# Designing a minibinder for a DUF3783 domain-containing protein

A phenylalanine on a target helix, with a valine and several arginines nearby, marks the binding site on this DUF3783 domain-containing protein from Bacillota. A 78-residue minibinder faces it with two helices.

Target sequence: MKTTNEVVLLYNINPEKLNKIRFVLVRMGVRNKIITKDMYLQTIGSLAGIKGFEKNQEDYTGEGFTDEMLVMRGFTSKRIDELLRLFRNNNIEKIPLKAILTEHNIQWNSLELYKELKEEHEAMKG

Starting binder: SFEQFVEVAGNFLQEIAQSVAKVLKGGTEKQKENLRSMLEILKGIIEDAKNDPDASEEVRRTLQSYIDTIDSLLKKLN

The two are predicted to dock like this:
């Protein structure tokens, strides 16, 4: 069978929490990548290693964002449930801004995705 | 799958090994302690997978090589 499609992109998570998350992802066999501010102009598809997405050559130098964000690609609902259960069982604090990549948002960069997730998250409070 | 686990664990081990090399050149004792802790946790995860009755002989050999690499890195951090 071909390689798995599961990837997690991790934003702005402090080192102790990040280590806990990465060990959970190793246990699940899930590829993951830490995204830094300089990468924010690259498409999410390129960051996730998806074939056919153009890599932006410009490093981002703006202010960015500091909220934690977790982006999932290629997960079934069962695998998402397993991830979330393992986070709870390992005392990993909730990350409110989570996204599942779609054929539409995979074309965005991290700034566009963050803006949409932040707006969606704020709307759900109301 | 064990194929996914082997790939992900190997990539993470490689990343830690690069950090060990940097820390040995000019790191603090606190950085060394953090790397030791990470290696011990990863070793436990790999040992659990190696002892899974469904793991093939080839998978077990690969996971053992990861364990041997971890033990070598831990010795360097002493």
């Amino acid at each position: 069978m071909k390689t798995t499609n599961e990837v997690v992109l991790l934003y702005n998570i402090n080192p102790e929490k990040l280590n806990k998350i990465r060990f959970v992802l190793v246990r699940m066999g899930v590829r993951n990548k830490i995204i830094t501010k300089d990468m924010y102009l690259q498409t999410i598809g390129s960051l996730a290693g998806i074939k056919g997405f153009e890599k932006n050559q410009e490093d981002y130098t703006g202010e960015g964002f500091t909220d934690e964000m977790l982006v999932m690609r290629g997960f079934t609902s069962k695998r998402i449930d397993e991830l979330l259960r393992l986070f709870r069982n390992n005392n990993i604090e909730k990350i409110p801004l989570k996204a599942i990549l779609t054929e539409h948002n995979i074309q965005w960069n991290s700034l566009e995705l963050y803006k949409e997730l932040k707006e969606e998250h704020e709307a759900m409070k109301g | 799958s064990f194929e996914q686990f082997v790939e992900v664990a190997g990539n993470f081990l490689q990343e830690i090994a690069q950090s060990v090399a940097k820390v040995l050149k000019g790191g603090t004792e606190k950085q060394k302690e953090n790397l030791r802790s990470m290696l011990e946790i990863l070793k436990g995860i790999i040992e659990d997978a190696k002892n899974d009755p469904d793991a093939s002989e080839e998978v077990r050999r690969t996971l053992q090589s990861y364990i041997d690499t971890i033990d070598s890195l831990l010795k360097k951090l002493n």

All structures and outcomes here come from computational prediction, not measurement. Each variant makes one change to the parent, the best binder so far, and only improvements are carried forward.

## Glu15Gln

Problem: Quick check on Glu15Gln: gain, loss, or wash?

Solution: A predicted loss. Glu15, on binder helix 1, forms a salt bridge with target Arg22. Glutamine has a similar shape but no charge, and the variant cannot be placed reliably, suggesting that the charge matters.

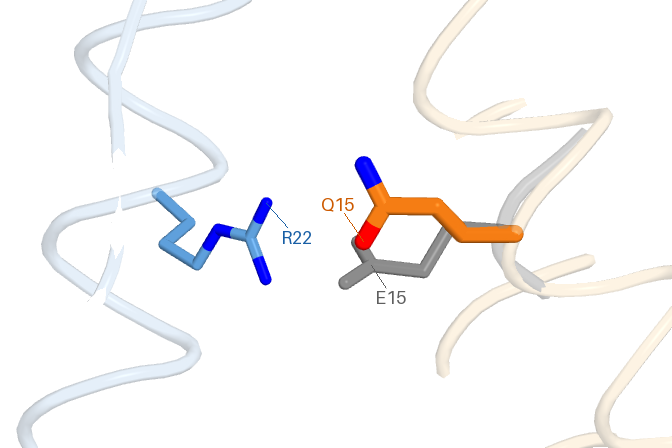
Glu15Gln overlaid on the parent's pose near target Arg22, with the old side chain gray, the new one orange and target residues blue. The close-ups each come from a single predicted structure, whose polar contacts are dashed; the text follows the consensus of the predictions, so the two can differ.

## Glu15Arg

Problem: Does Glu15Arg impair binding to the target?

Solution: Yes, predicted binding is impaired. A positive side chain replaces the acidic partner of target Arg22, probably turning attraction into repulsion, and no convincing binding arrangement emerges.

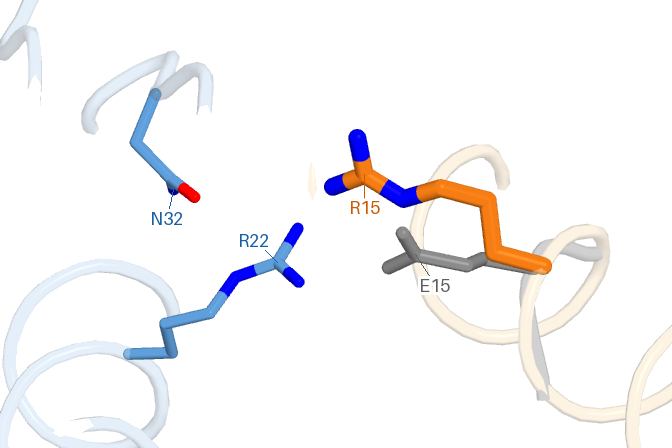
Glu15Arg overlaid on the parent's pose, with target Arg22 and Asn32.

## Phe12Tyr

Problem: Say the binder carries Phe12Tyr. Gain, loss, or no real change?

Solution: A large predicted gain, and this variant becomes the parent. Either ring reaches from helix 1 to rest against target Arg22, Phe23 and Val26. Tyrosine's hydroxyl may suit the polar rim of this patch, though the unchanged packing partners do not explain the gain.

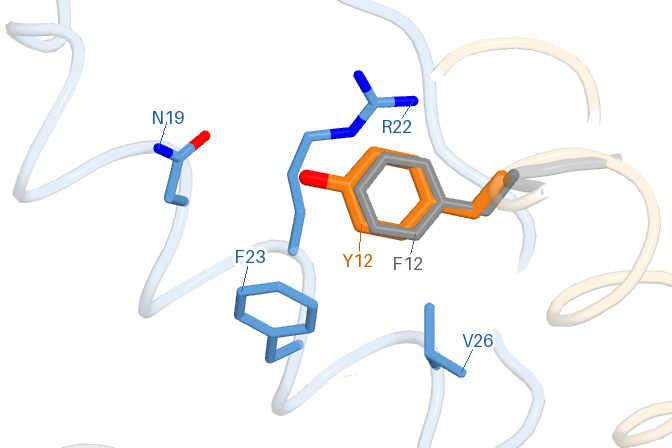
Phe12Tyr with target Asn19, Arg22, Phe23 and Val26.

## Glu7Gln

Problem: Does the Glu7Gln variant hold the target more tightly?

Solution: Seemingly not; its predicted grip loosens sharply. Glu7 on binder helix 1 lies against target Arg31 and pairs with its charge. Glutamine keeps no lasting contact, presumably because it is neutral.

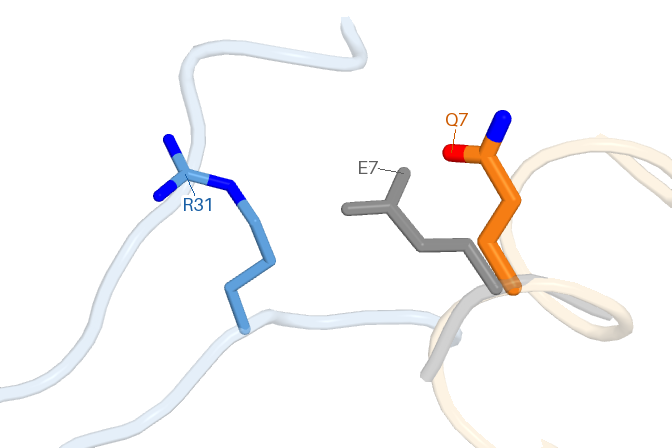
Glu7Gln beside target Arg31.

## Glu15Tyr

Problem: Does the Glu15Tyr variant bind more tightly than the parent?

Solution: No; predicted binding is much weaker. The salt bridge to target Arg22 is lost and the binder's placement becomes uncertain. Aromatic rings can stack on arginine, but that apparently cannot replace the charge pair.

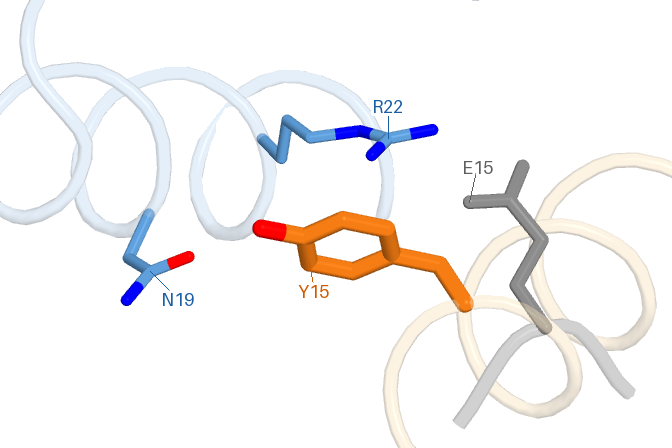
Glu15Tyr with target Asn19 and Arg22.

## Glu7Met

Problem: Is Glu7Met a gain, a loss, or a wash?

Solution: A predicted loss. Methionine is long and flexible, yet it does not settle against target Arg31, glutamate's salt bridge partner. As with glutamine, the missing charge is the likely cause.

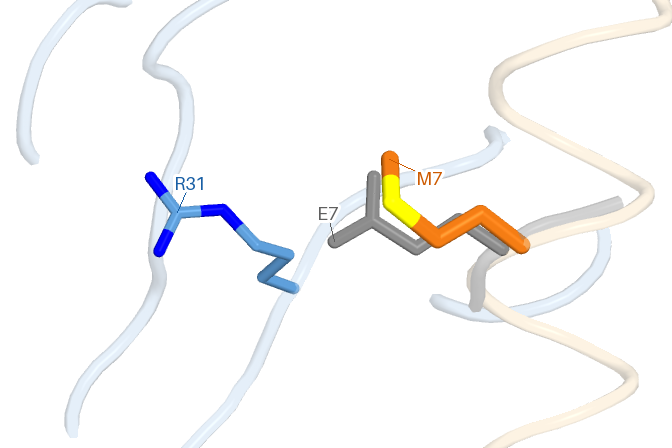
Glu7Met beside target Arg31.

## Val8Ala

Problem: Does Val8Ala impair binding?

Solution: Yes, predicted binding suffers badly. Val8 on binder helix 1 nestles among target Val26, Gly29, Val30 and Arg31, whereas alanine reaches only Gly29. Binder Glu7 also loses its salt bridge to Arg31, so valine may steady its neighbor.

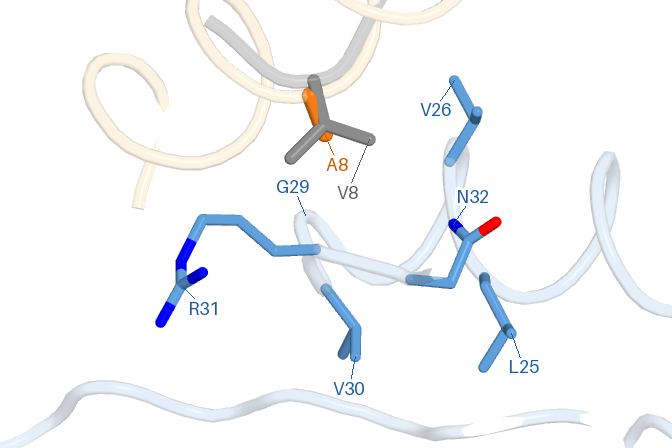
Val8Ala with target Val26, Gly29, Val30 and Arg31.

## Glu15Pro

Problem: Suppose the change is Glu15Pro. Gain, loss, or no real difference?

Solution: A large predicted loss, leaving no dependable pose. Proline gives up the salt bridge to target Arg22 and, lacking a backbone amide hydrogen, may also distort binder helix 1.

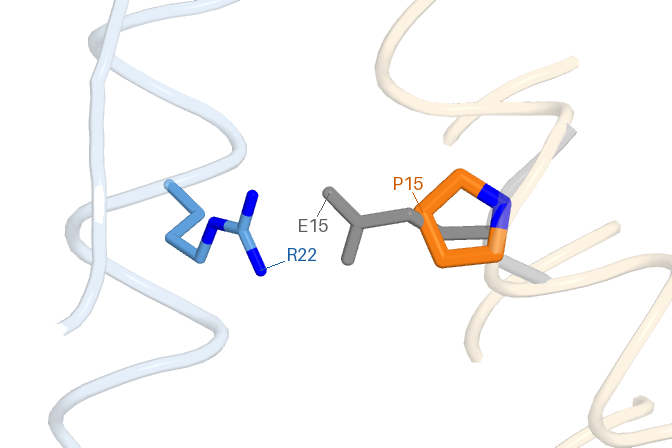
Glu15Pro overlaid on the parent's pose near target Arg22.

## Phe5Arg

Problem: Does the Phe5Arg variant hold on more tightly?

Solution: Seemingly not; its predicted grip stays similar, and the parent stands. In this comparison, Phe5 on binder helix 1 touches target Val26 and Arg27, while arginine leans on Gly29 instead. The aromatic ring appears dispensable.

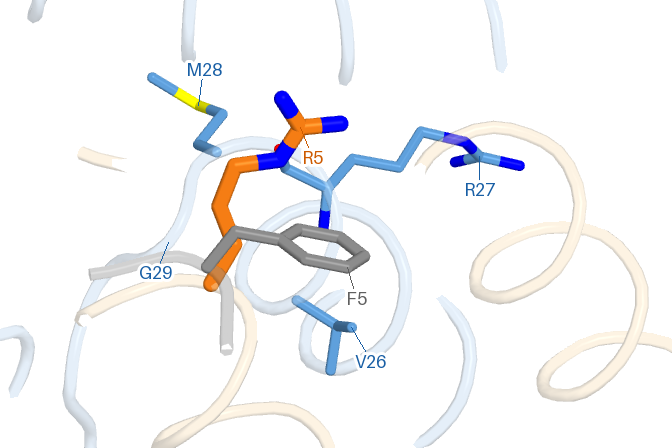
Phe5Arg with target Val26, Arg27, Met28 and Gly29.

## Gln4Arg

Problem: Does the Gln4Arg variant bind more tightly than the parent?

Solution: Yes, it is predicted to, and it becomes the parent, retaining Tyr12. Gln4 on binder helix 1 touches target Thr4 and Gly29. Arginine keeps both contacts, hydrogen bonds to the Thr4 backbone and lies against target Arg31. These additions seem to outweigh bringing like charges together.

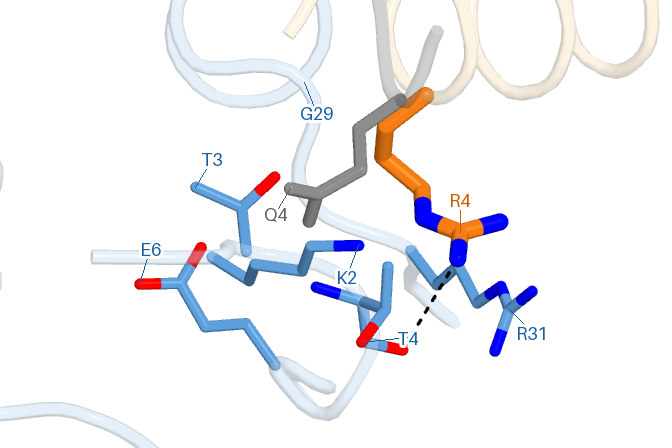
Gln4Arg with target residues including Thr4, Gly29 and Arg31.

## Asn34Thr

Problem: Quick check on Asn34Thr: gain, loss, or wash?

Solution: A predicted wash, so the change is not kept. Asn34 on binder helix 2 only grazes target Asn19, and threonine makes no consistent contact. There is probably little to lose here.

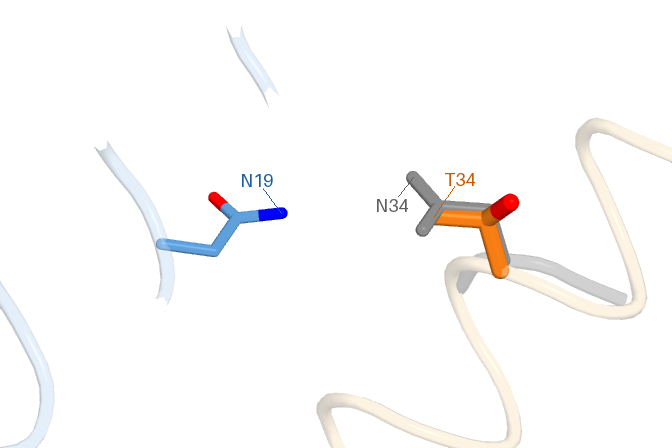
Asn34Thr near target Asn19.

## Tyr12Val

Problem: Does Tyr12Val impair binding?

Solution: Yes, predicted binding falls steeply. In the current parent, Tyr12 hydrogen bonds to target Asn19 besides covering Arg22, Phe23 and Val26. Valine, probably too short to span this patch, meets target Arg27 as the binder shifts. Binder Leu42 gains target Phe23, but binder Arg4, Glu7 and Val8 lose their respective interactions with Gly29, Arg31 and Val26.

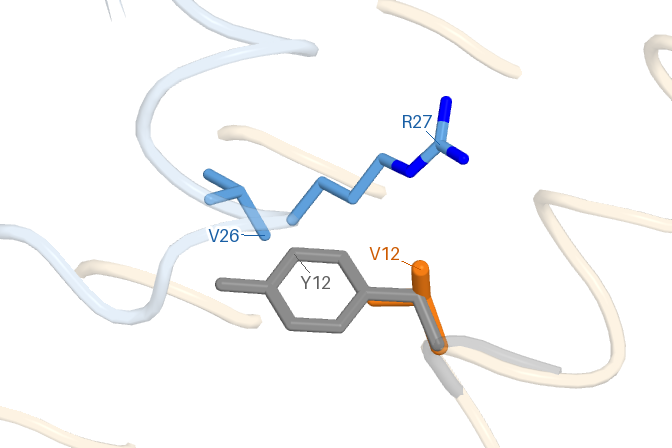
Tyr12Val with target Val26 and Arg27, the parent overlaid on the new pose.

## Tyr12Asp

Problem: Say the binder carries Tyr12Asp. Gain, loss, or no real change?

Solution: A large predicted loss, with the binder's position unresolved. Aspartate might in principle pair with target Arg22, but a short, charged side chain is likely a poor cover for hydrophobic Phe23 and Val26.

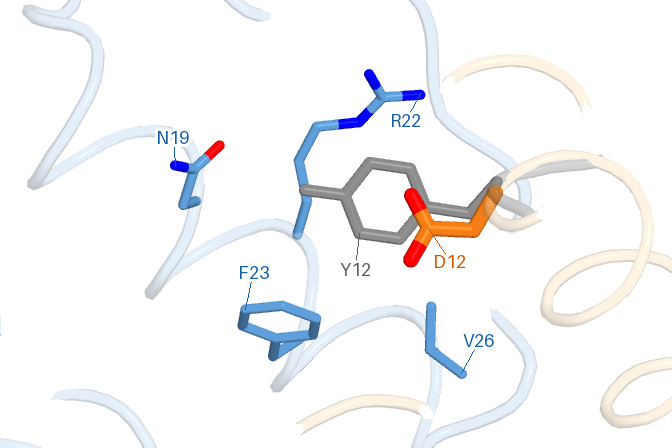
Tyr12Asp overlaid on the parent's pose, with target Asn19, Arg22, Phe23 and Val26.

## Ala9Phe

Problem: Does the Ala9Phe variant hold the target more tightly?

Solution: Seemingly not; its predicted grip loosens greatly. Ala9 on binder helix 1 just brushes target Val26, and with phenylalanine no reliable complex emerges. The ring may be too bulky for the space.

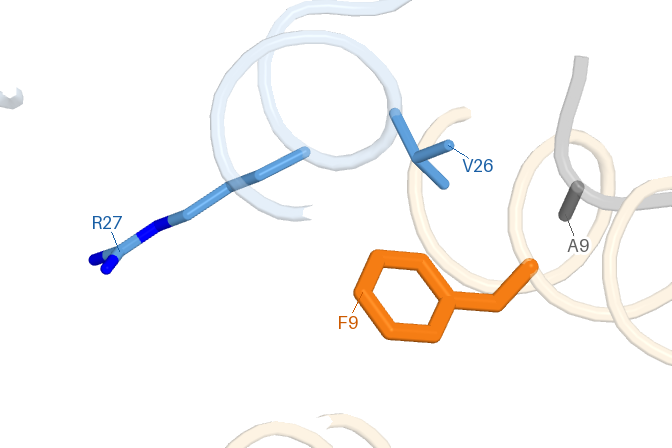
Ala9Phe with target Val26 and Arg27.

## Asp48Phe

Problem: Does the Asp48Phe variant bind more tightly than the parent?

Solution: No; predicted binding is far weaker. In the parent, Asp48 on helix 2 forms a salt bridge with target Arg27. Phenylalanine cannot, and the pose becomes doubtful, suggesting that this pair helps anchor the helix.

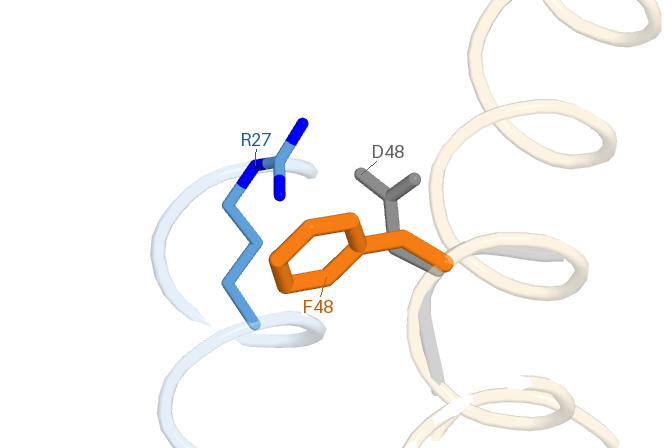
Asp48Phe overlaid on the parent's pose near target Arg27.

## Val8Ile

Problem: Is Val8Ile a gain, a loss, or a wash?

Solution: A large predicted loss. Isoleucine touches target Val26, Gly29, Val30 and Arg31 just as valine does, so the contacts alone give no explanation. Its extra carbon may crowd a snug fit.

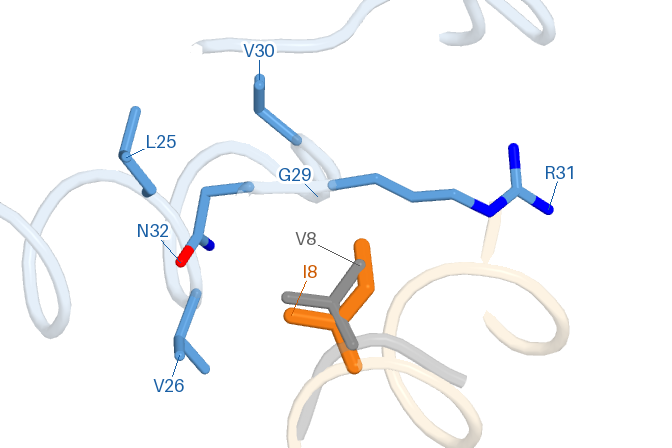
Val8Ile with target Val26, Gly29, Val30 and Arg31.

## Glu15Lys

Problem: Does Glu15Lys impair binding?

Solution: Yes, severely, according to the prediction. Lysine puts a positive charge where glutamate pairs with target Arg22, and the binder finds no clear placement. Loss of that salt bridge is the likely thread through all the changes here.

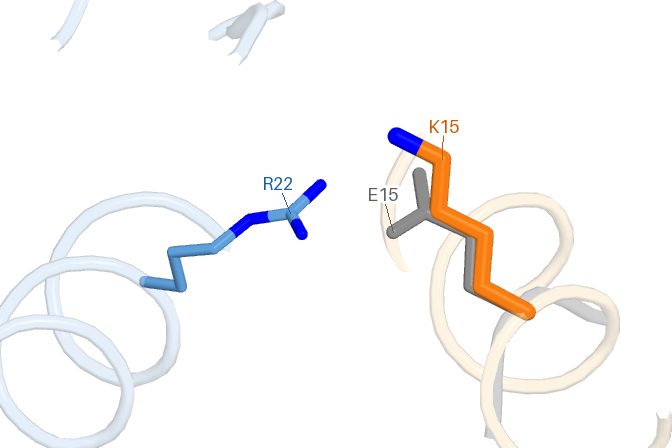
Glu15Lys overlaid on the parent's pose near target Arg22.

## Phe5His

Problem: Suppose the change is Phe5His. Gain, loss, or no real difference?

Solution: A predicted loss. Histidine leaves target Val26 for Met28 and Gly29 and hydrogen bonds to the Arg27 backbone. Arginine at this position also leaves Val26, at no evident cost in an earlier parent, so that departure alone does not explain the result.

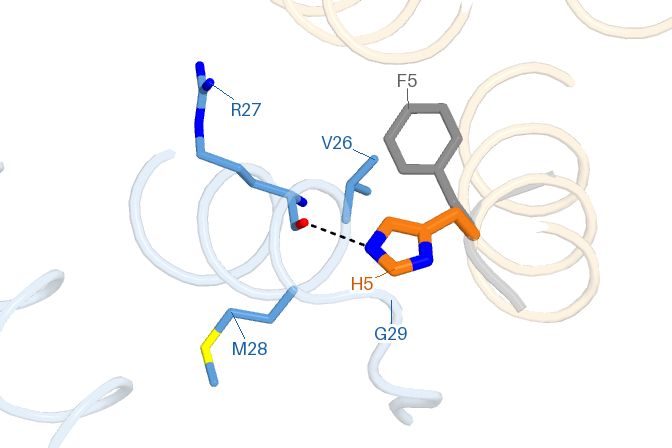
Phe5His with target Val26, Arg27, Met28 and Gly29.

## Val8Leu

Problem: Does the Val8Leu variant hold on more tightly?

Solution: Seemingly not; its predicted grip is much looser. Leucine retains target Val26, Gly29, Val30 and Arg31, and binder Leu42 even picks up target Phe23. Taken with alanine and isoleucine, this suggests that the spot is matched to valine's size and shape.

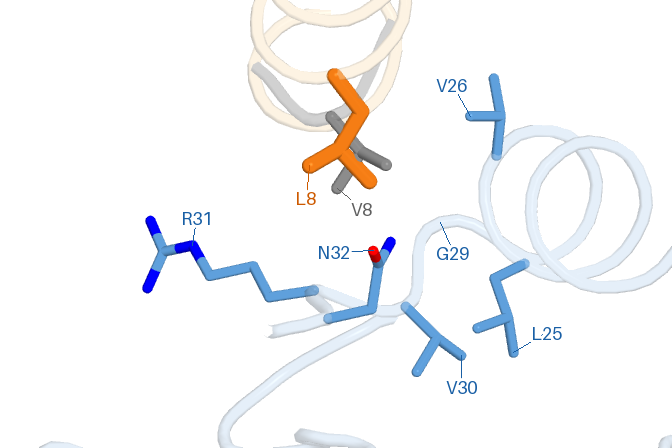
Val8Leu with target Val26, Gly29, Val30 and Arg31.

## Gln4Arg+Phe12Tyr

The best design overall carries Gln4Arg+Phe12Tyr. It is predicted to bind far better than the starting binder, and its interface is modelled with confidence.

Final binder: SFERFVEVAGNYLQEIAQSVAKVLKGGTEKQKENLRSMLEILKGIIEDAKNDPDASEEVRRTLQSYIDTIDSLLKKLN

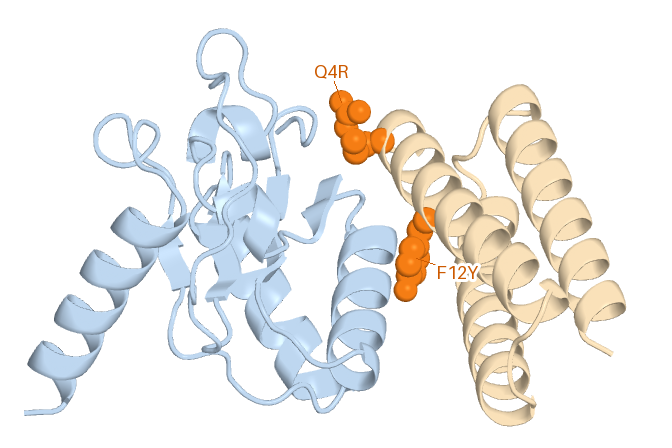
The final complex, with the target pale blue, the binder pale orange and the Gln4Arg+Phe12Tyr side chains as orange spheres.

## What this target wants from a binder

The predictions favor a closely fitted hydrophobic center bordered by acids. On binder helix 1, tyrosine at position 12 covers target Arg22, Phe23 and Val26 and can hydrogen bond to Asn19, while valine at position 8 fits beside the target's Gly29 and Val30 loop. Binder Met38, Ile41 and Ile45 meet target Phe23 from helix 2, though no variant tests them.

Around this center, the models favor binder Glu7, Glu15 and Asp48 opposite target Arg31, Arg22 and Arg27, respectively, and an arginine at position 4 that reaches the backbone of target Thr4. Binder position 34 tolerates threonine, and position 5 tolerates arginine but fares worse with histidine.

The predictions argue against removing or reversing the binder's acidic charges at the interface, giving up the ring at position 12, making position 8 smaller or larger, or placing a bulky ring at position 9.